# Nanobody against a Priestia replicative helicase loader/inhibitor: mutation log

The target was the replicative helicase loader/inhibitor from Priestia; the sequence used may be only one domain of it. The binder was a nanobody, a single antibody domain that reaches its target mainly through three loops, CDR1, CDR2 and CDR3. Every structure and every outcome on this page was computed by a structure prediction model; nothing was measured in the lab. Whether any of these designs binds in reality is unknown.

Target sequence: MKKIEVIDLLDHLSRIYLGRFKPDERTLDAWYFHLASEKKDEIFNNLKAYVAINKFPPVVSDLLSNQSNLRYFDFDKNFSSGGLDNESKD

Starting binder sequence: EVQLVESGGGLVQPGGSLRLSCTTSTSLFSYISVGWYRQAPGKQRELVASISRGGSTDYADSMKGRFTISRDNARNTVFLEMNNLTTEDTAVYYCNAGSEYDDDDSPLYWGQGTQVTVSS

This is the structural model for those sequences.
């Protein structure tokens, strides 16, 4: 991806999450480091899928196709058996 | 998303002046380079001036010191001050957002353009 395309991606996220995602130059540089070798269309498609079901902003790995889904699935599977049980959120 | 809106075009007499504005609402504007381009009827779009994120300016040779580009990052705006206009400056003026390190020929983010007409 070109740097201007990463800027466009981060601006989309800032609008979708209404102030919960506030990218700065350090955000841009970090995301560009990981996204420069990726294809724009693939990343924007992954963005579309992510924001449809998630109320919280992604980290960069959530938009990468190859790794995050497998690890995220493992955490979800362990969630129902783990110590993260306080649903009342005391 | 990066969206650009040009304003300030219009009809002006030869020798007159205009100030064009290119505004975007992105919070990341200070990391964007902006170029002003123009396209006269039947001609190719040509670079007029550009300004880097750091404020470094560049001008096409044909500007001859008549045009000044500047930016106001607090207002997310790039200006083009055009002085001593001639009928040859009649064109649609476009701003373009990019990174000066993206070195391809495919401009990705353009405004809709603003018409400048120099006529007596």
């Amino acid at each position: 991806m070109k740097k201007i395309e990463v800027i466009d991606l981060l601006d989309h996220l800032s609008r979708i999450y209404l102030g919960r995602f506030k990218p700065d130059e350090r955000t841009l540089d970090a995301w560009y480091f990981h996204l420069a070798s990726e294809k724009k269309d693939e990343i924007f498609n992954n963005l579309k899928a992510y924001v449809a079901i998630n109320k919280f902003p992604p980290v960069v790995s959530d938009l990468l196709s190859n790794q995050s889904n497998l690890r995220y699935f493992d955490f979800d599977k362990n969630f129902s058996s783990g110590g993260l049980d306080n649903e009342s959120k005391d | 998303e990066v969206q650009l809106v040009e304003s300030g075009g219009g009809l002006v007499q030869p020798g007159g002046s205009l100030r064009l504005s290119c505004t975007t609402s992105t919070s990341l504007f200070s990391y964007i380079s902006v170029g002003w381009y123009r396209q006269a009827p039947g001609k190719q779009r040509e670079l007029v001036a550009s300004i880097s994120r750091g404020g470094s300016t560049d001008y096409a040779d044909s500007m001859k010191g008549r045009f000044t580009i500047s930016r106001d990052n607090a207002r997310n705006t790039v200006f083009l001050e055009m002085n001593n206009l001639t009928t040859e400056d009649t064109a649609v003026y476009y701003c373009n957002a990019g990174s000066e390190y993206d070195d391809d020929d495919s401009p990705l983010y353009w405004g809709q353009g603003t018409q400048v007409t120099v006529s007596s």

Residues are numbered sequentially along each chain shown, not by an antibody scheme.

In the starting model, the nanobody sat mostly against helices of the target. Its CDR1 lay over a greasy patch edged with acid: Leu28 packed on the target's Ile7, Leu10, Pro23 and Asp24, Tyr31 on Glu25 and Leu28, and Ile32 on Ile4 and Ile7. Beside them, Thr26 hydrogen-bonded to Asp11. In CDR2, Arg53 formed a salt bridge with Glu25. CDR3 covered the start of the target chain, where Asp102 met Lys2, Lys3 and Ile4, and Tyr109 met Ile4 and Asp8. The framework residues Glu1, Val2 and Ser25 added hydrogen bonds to Asp11, Asp8 and Arg15.

Each candidate below carried one mutation and was compared with the current lead, which at first was the starting design.

## 1. T26A

Computed T26A vs. the current lead: negative for binding. The lead kept Thr26. This CDR1 threonine had hydrogen-bonded to the target's Asp11 and packed against it. The model gave no reliable placement for Ala26, so its new contacts could not be read. A likely reason for the drop is that alanine has no hydroxyl and cannot replace the side-chain hydrogen bond.

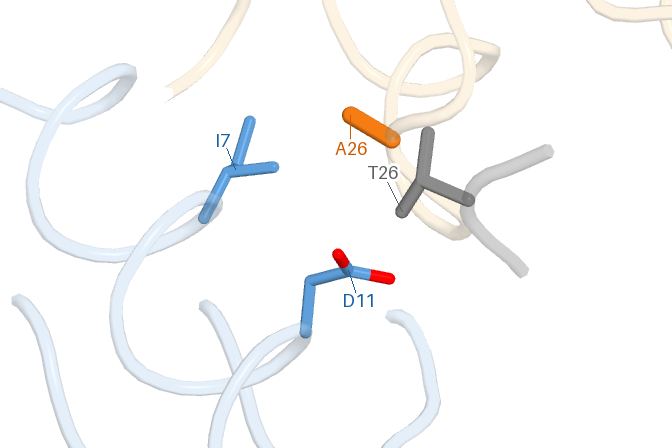
Close-up of T26A with the old side chain in gray, the new one in orange and the target's Ile7 and Asp11 in blue. Throughout, dashed lines are the polar contacts of just the one model drawn; a bond that most other predictions lack is treated as absent in the text.

## 2. T26Y

With T26Y as its only mutation, this candidate was predicted to underperform the current lead, and Thr26 stayed. The position was again the CDR1 threonine bonded to the target's Asp11. Tyrosine also carries a hydroxyl, but at the end of a large aromatic ring. The pose was too uncertain to show where that ring went; its size may have been the problem at a spot that had held a small side chain.

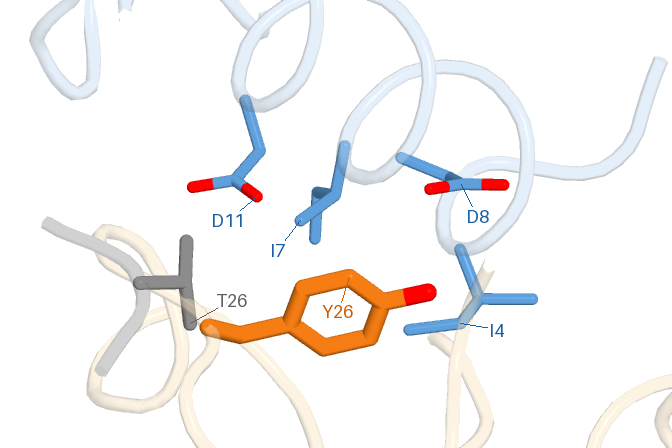
Close-up of T26Y, with the target's Ile4, Ile7, Asp8 and Asp11 drawn.

## 3. L28I

In this model, L28I appeared to leave the binder worse at binding the target, so Leu28 was retained. Leu28, in CDR1, had packed on the target's Ile7, Leu10, Pro23 and Asp24. Isoleucine is just as greasy and about as large, but it branches closer to the backbone. That difference in shape may have mattered, though without a trustworthy pose for Ile28 the contacts could not confirm it.

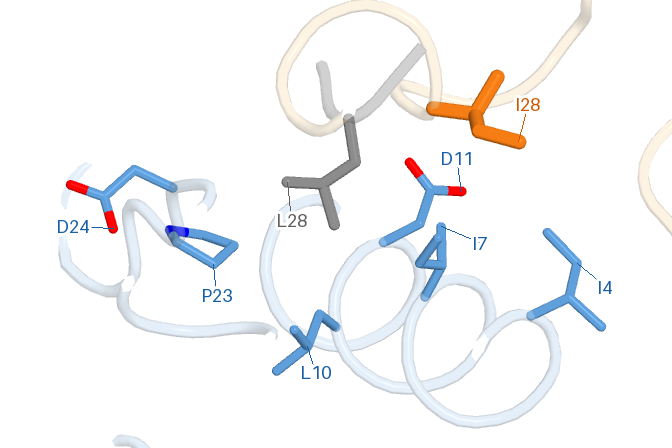
Close-up of L28I, with the target's Ile4, Ile7, Leu10, Asp11, Pro23 and Asp24 drawn.

## 4. G98I

Predicted binding strength for the G98I candidate seemed lower than for the current lead, which therefore kept Gly98. This CDR3 glycine has no side chain and had only grazed the target's Ile4. Isoleucine offered a greasy surface near a greasy neighbor, yet the model settled on no dependable arrangement for it. The contacts do not explain the loss.

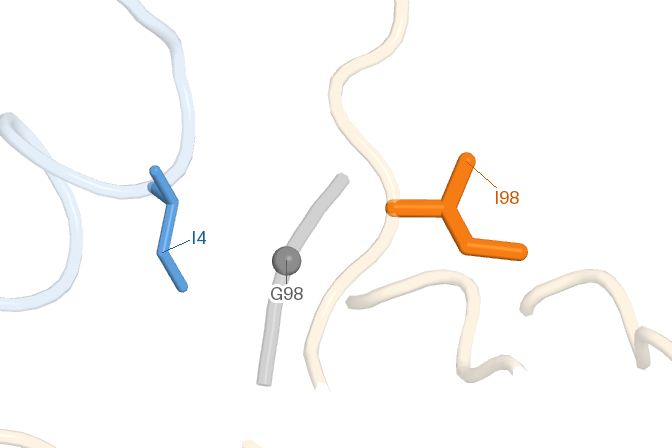
Close-up of G98I, with the target's Ile4 drawn.

## 5. A97F

The A97F candidate's predicted affinity probably sank below that of the current lead, and Ala97 remained. Ala97 sits next to Gly98 in CDR3 and had made only slight contact with the target's Ile4. Phenylalanine is far bulkier than alanine. One possible reading is that the large ring did not fit there, but its position was not modelled with confidence.

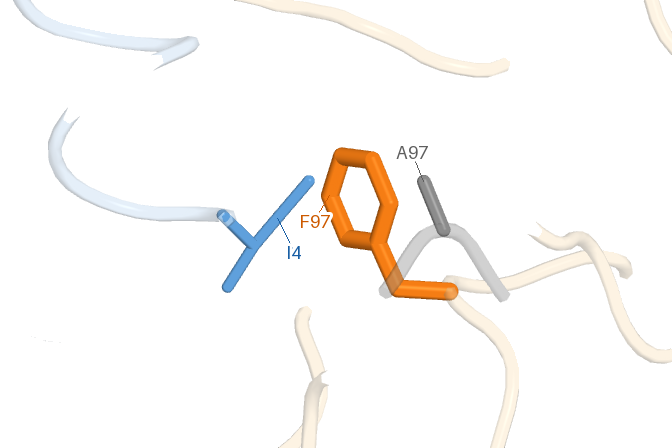
Close-up of A97F, with the variant laid onto the earlier design's pose and the target's Ile4 drawn.

## 6. Y31F

Computed Y31F vs. the current lead: negative for binding. Tyr31 was kept. This CDR1 residue had packed on the target's Glu25 and Leu28. Phenylalanine keeps the aromatic ring and loses only the hydroxyl, so the drop suggests that the polar group was useful beside acidic Glu25. That remains an inference, since the contacts of Phe31 could not be resolved.

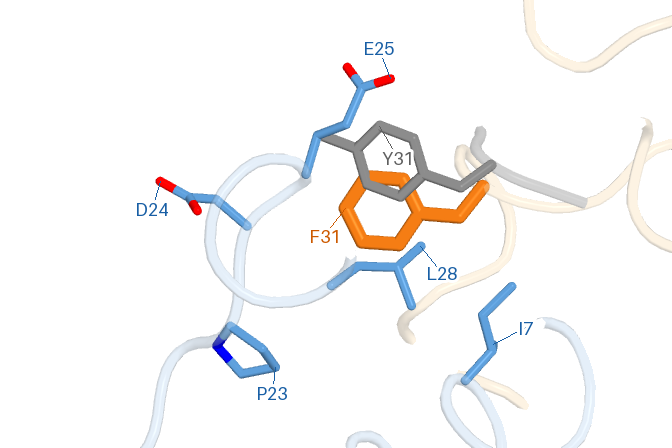
Close-up of Y31F, with the target's Ile7, Pro23, Asp24, Glu25 and Leu28 drawn.

## 7. G98T

With G98T as its only mutation, this candidate was predicted to match the current lead. It brought no gain, so Gly98 stayed. Thr98 still only brushed the target's Ile4, much as the glycine had. Next to it, the binder's Ser99 now packed on Ile4, but this extra contact did not translate into a better predicted result.

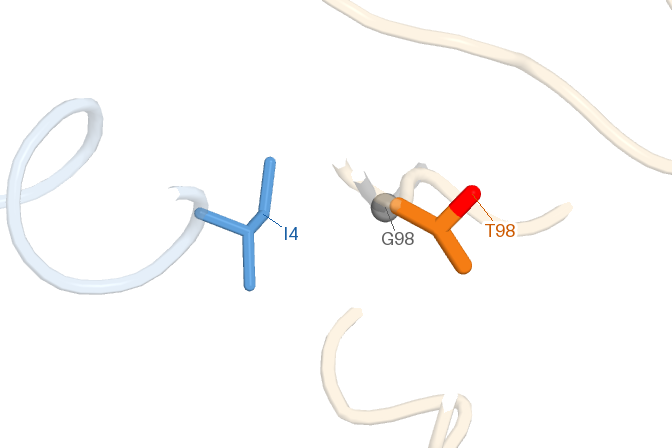
Close-up of G98T, with the target's Ile4 drawn.

## 8. D102F

In this model, D102F appeared to leave the binder worse at binding the target, and Asp102 was retained. In CDR3, Asp102 had packed on the target's Lys2, while its side chain hydrogen-bonded to the backbone of Lys3 and Ile4. Phenylalanine has neither the negative charge nor the hydrogen-bonding ability, which probably accounts for the drop. Its own pose was not reliable enough to describe.

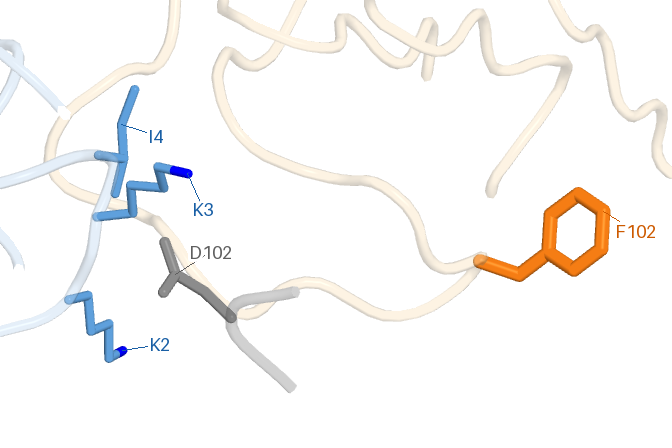
Close-up of D102F, with the variant laid onto the earlier design's pose and the target's Lys2, Lys3 and Ile4 drawn.

## 9. G98F

Predicted binding strength for the G98F candidate seemed higher than for the current lead, so G98F was carried forward. The new CDR3 phenylalanine touched the target's Ile4 only lightly, as the glycine had. The visible gain was again next door, where Ser99 packed on Ile4. Since G98T had shown the same gain with a flat result, the contacts do not account for the improvement.

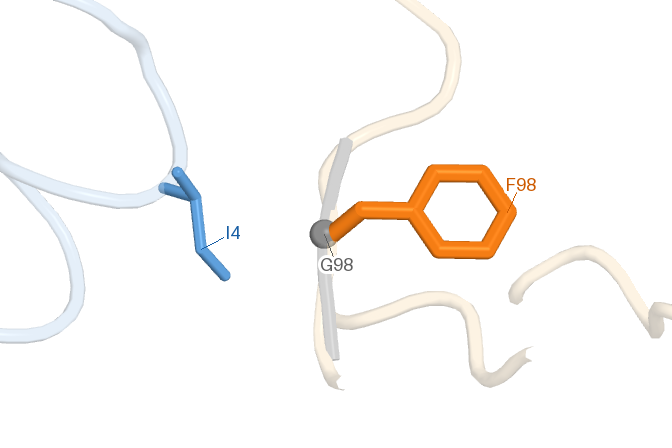
Close-up of G98F, with the target's Ile4 drawn.

## 10. A97M

The A97M candidate's predicted affinity probably stayed level with that of the current lead, which kept Ala97 beside its new Phe98. Met97 did more than the alanine it replaced, packing properly on the target's Ile4. Val2 also gained packing on Asp11, while Glu1 lost its backbone hydrogen bond to the same Asp11. These gains and losses may roughly have canceled out.

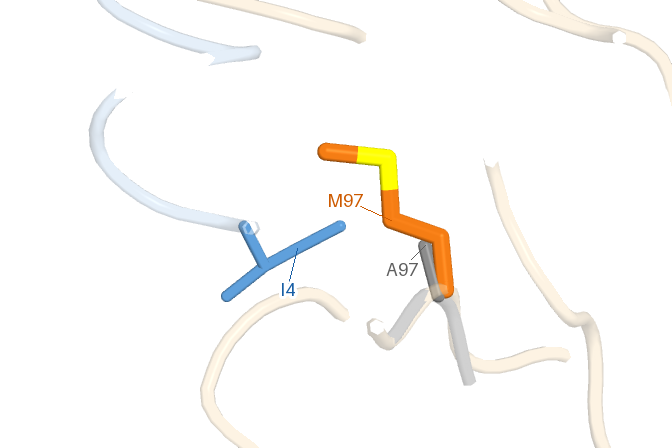
Close-up of A97M, with the target's Ile4 drawn.

## 11. Y31R

Computed Y31R vs. the current lead: negative for binding. Tyr31 stayed. In this lead, Tyr31 packed on the target's Asp24, Glu25 and Leu28, and its side chain hydrogen-bonded to the backbone of Glu25. Arg31 still packed on Glu25 and Leu28 and gained a salt bridge with Asp29. However, it came close to Lys3, which carries the same positive charge, a likely penalty.

Contacts also shifted around it. Ser27, Leu28 and Ser30 gained contacts with Pro23, Asp24 and Glu25, respectively. In exchange, Arg53 lost its salt bridge with Glu25, and Ile32 and Ser99 stopped packing on Ile4.

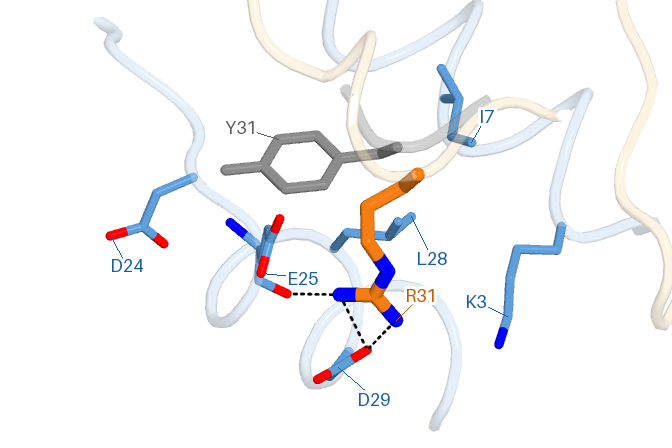
Close-up of Y31R, with the target's Lys3, Ile7, Asp24, Glu25, Leu28 and Asp29 drawn.

## 12. Y31W

With Y31W as its only mutation, this candidate was predicted to outperform the current lead, and it became the new one, now carrying G98F and Y31W. Trp31 gave up tyrosine's hydrogen bond to the backbone of Glu25 but packed on the target's Ile7, Pro23, Asp24, Glu25 and Leu28. Its larger aromatic surface probably outweighed the lost hydrogen bond.

Elsewhere, Tyr101 now packed on Lys3 and Tyr109 hydrogen-bonded to Lys40, while Ser25 lost its hydrogen bond to Arg15 and Leu28 its packing on Pro23.

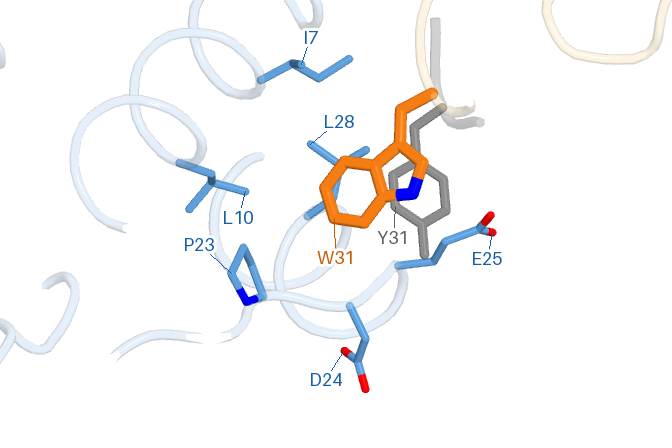
Close-up of Y31W, with the target's Ile7, Leu10, Pro23, Asp24, Glu25 and Leu28 drawn.

## 13. D102T

In this model, D102T appeared to leave the binder far worse at binding the target, so Asp102 stayed. In the lead, Asp102 packed on the target's Lys2 and Lys3, and its side chain hydrogen-bonded to the backbone of Lys3 and Ile4. Thr102 held no lasting contact with the target, and the nearby Ser106 lost its backbone hydrogen bond to Lys2. Threonine is polar but uncharged, which suggests that the negative charge beside the two lysines was important.

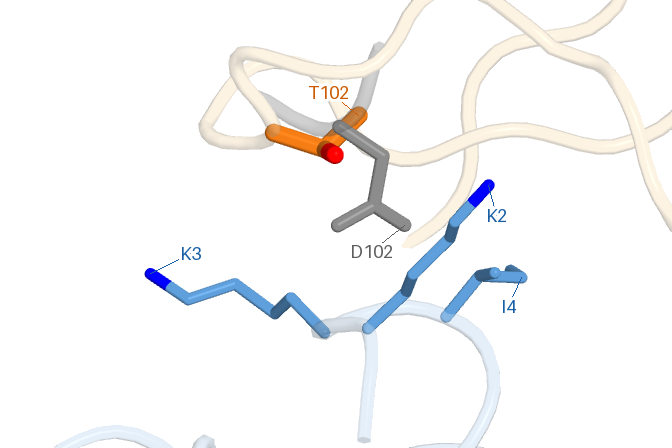
Close-up of D102T, with the target's Lys2, Lys3 and Ile4 drawn.

## 14. L28F

Predicted binding strength for the L28F candidate seemed higher than for the current lead. L28F was carried forward alongside G98F and Y31W. Leu28 had packed on the target's Ile7, Leu10 and Asp11. Phe28 let go of Ile7, kept Leu10 and Asp11, and added Ser14 and Pro23. The wider aromatic side chain probably helped by covering more of this mostly greasy surface.

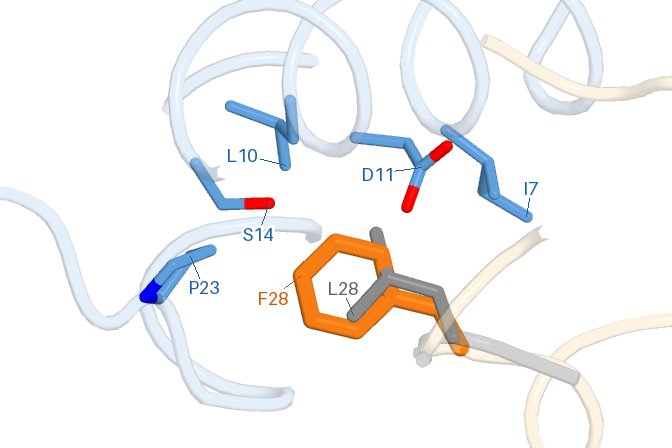
Close-up of L28F, with the target's Ile7, Leu10, Asp11, Ser14 and Pro23 drawn.

## 15. T26H

The T26H candidate's predicted affinity probably sank far below that of the current lead, and Thr26 was kept. His26 packed on the target's Ile7 and Asp11 but did not keep threonine's hydrogen bond to Asp11. Ser27 picked up a hydrogen bond to Asp11, and Glu1 moved its backbone hydrogen bond from Asp11 to Asp8. Tyr109 also lost its packing on Glu5. The bulkier histidine probably disturbed a spot suited to a small side chain.

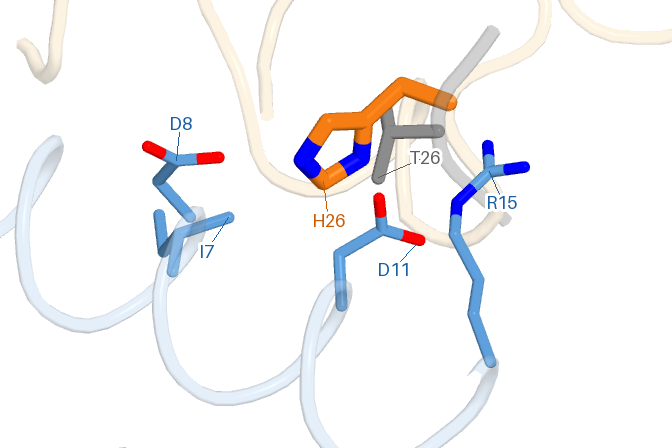
Close-up of T26H, with the target's Ile7, Asp8, Asp11 and Arg15 drawn.

## 16. W31R

Computed W31R vs. the current lead: strongly negative for binding. Trp31 remained. Arg31 formed salt bridges with the target's Glu25 and Asp29 and still packed on Glu25 and Leu28, but tryptophan's packing on Ile7, Pro23 and Asp24 was gone. The arginine again lay near the like-charged Lys3. Lost aromatic packing and charge repulsion together probably outweighed the salt bridges.

Phe28 shifted too, gaining Ile7, Asp24 and Leu28 and losing Ser14. Ile32 no longer packed on Ile7, and Glu1 lost its hydrogen bond to Asp11.

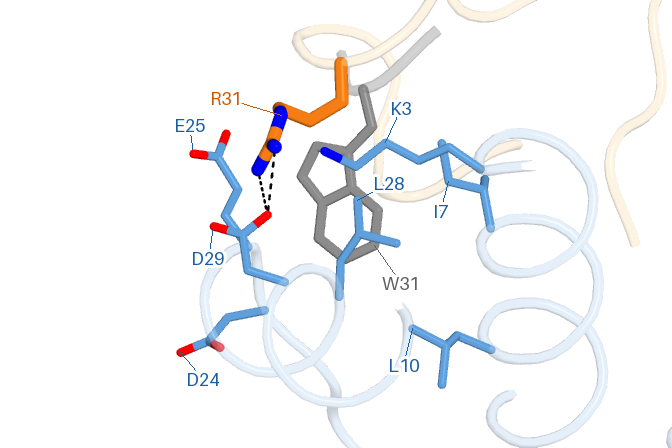
Close-up of W31R, with the target's Lys3, Ile7, Leu10, Asp24, Glu25, Leu28 and Asp29 drawn.

## 17. Y109W

With Y109W as its only mutation, this candidate was predicted to underperform the current lead by a wide margin, and Tyr109 stayed. This CDR3 tyrosine had packed on the target's Ile4, Glu5 and Asp8 and hydrogen-bonded to Asp8 and Lys40. Trp109 kept only the packing on Ile4. Loss of the tyrosine hydroxyl probably mattered here, since both hydrogen bonds disappeared. Leu108 gained packing on Ile4, and Glu1 moved its backbone hydrogen bond from Asp11 to Asp8.

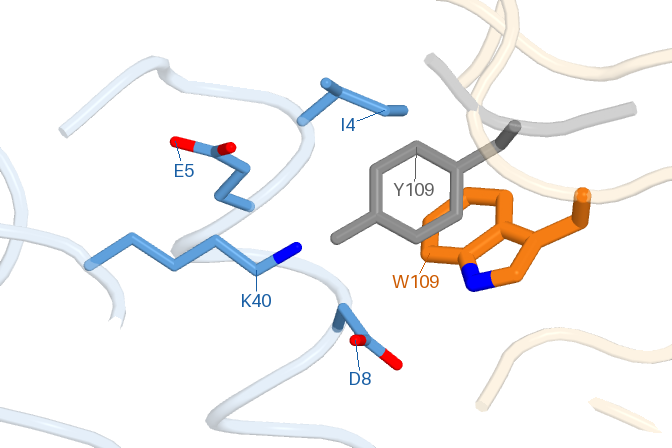
Close-up of Y109W, with the target's Ile4, Glu5, Asp8 and Lys40 drawn.

## 18. D102L

In this model, D102L appeared to leave the binder far worse at binding the target, and the lead kept Asp102. Leu102 made no stable contact with the target, so the packing on Lys2 and Lys3 and the hydrogen bonds to the backbone of Lys3 and Ile4 were all lost. Ser106 and Leu108 also lost their contacts with Lys2, although Ser25 regained a hydrogen bond to Arg15. An uncharged, greasy side chain was probably a poor match for the lysines.

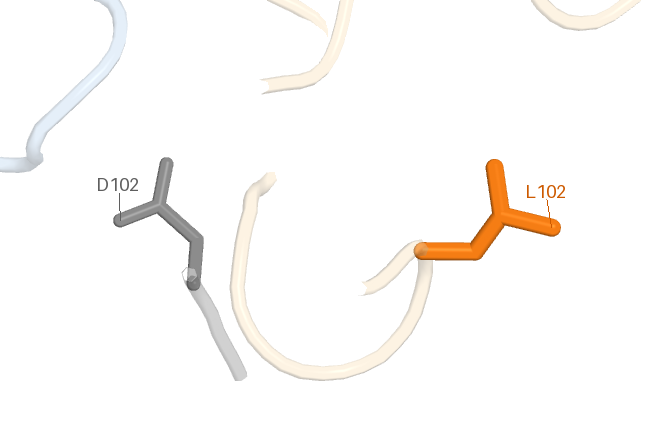
Close-up of D102L, with the old binder laid onto the new pose and no target residue close enough to be drawn.

## 19. T26P

Predicted binding strength for the T26P candidate seemed lower than for the current lead, which kept Thr26. Pro26 lost the hydrogen bond to the target's Asp11 and came only marginally near Arg15. Proline's side chain cannot form hydrogen bonds, which probably explains at least part of the drop.

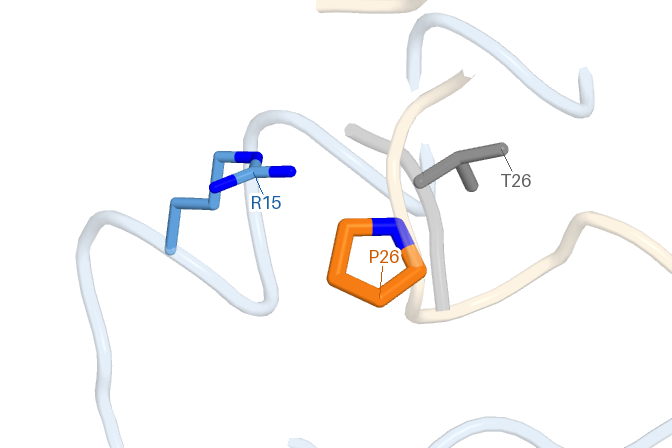
Close-up of T26P, with the old binder laid onto the new pose and the target's Arg15 drawn.

## Final design

The best design overall was the starting nanobody with G98F, Y31W and L28F. It was predicted to bind far better than the start, although its modelled interface was only moderately confident.

Final binder sequence: EVQLVESGGGLVQPGGSLRLSCTTSTSFFSWISVGWYRQAPGKQRELVASISRGGSTDYADSMKGRFTISRDNARNTVFLEMNNLTTEDTAVYYCNAFSEYDDDDSPLYWGQGTQVTVSS

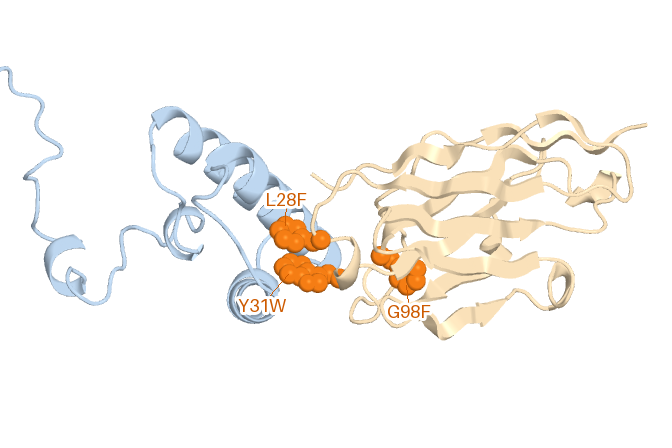
The whole final complex, with the target in pale blue, the binder in pale orange and the side chains that differ from the start shown as orange spheres.

## What this target wants from a binder

The predictions favored broad aromatic side chains in CDR1 over the target's greasy patch. At position 31, tryptophan did best, packing from Ile7 to Leu28. Phenylalanine fell short of tyrosine there, and arginine lost out both times despite its salt bridges, so a positive charge near Lys3 is best avoided. At position 28, phenylalanine beat leucine once Trp31 and Phe98 were in place, while isoleucine had done worse in the starting design.

Position 26 favored threonine, small and able to hydrogen-bond to Asp11. Alanine, tyrosine, histidine and proline were all predicted to be worse.

In CDR3, position 102 called for aspartate, whose negative charge suits Lys2 and Lys3 and whose side chain reaches the backbone of Lys3 and Ile4. Phenylalanine, threonine and leucine all failed to replace it in the model. Position 109 favored tyrosine, which combined packing with hydrogen bonds to Asp8 and Lys40; tryptophan lost those bonds.

Positions 97 and 98 are less clear. Phenylalanine helped at 98, threonine was neutral and isoleucine was worse, with no explanation in the contacts. At 97, methionine brought no gain over alanine and phenylalanine was worse. The salt bridge from Arg53 to Glu25 and the packing of Ile32 on Ile4 and Ile7 also belong to the final modelled interface, but neither residue was mutated, so their importance remains untested.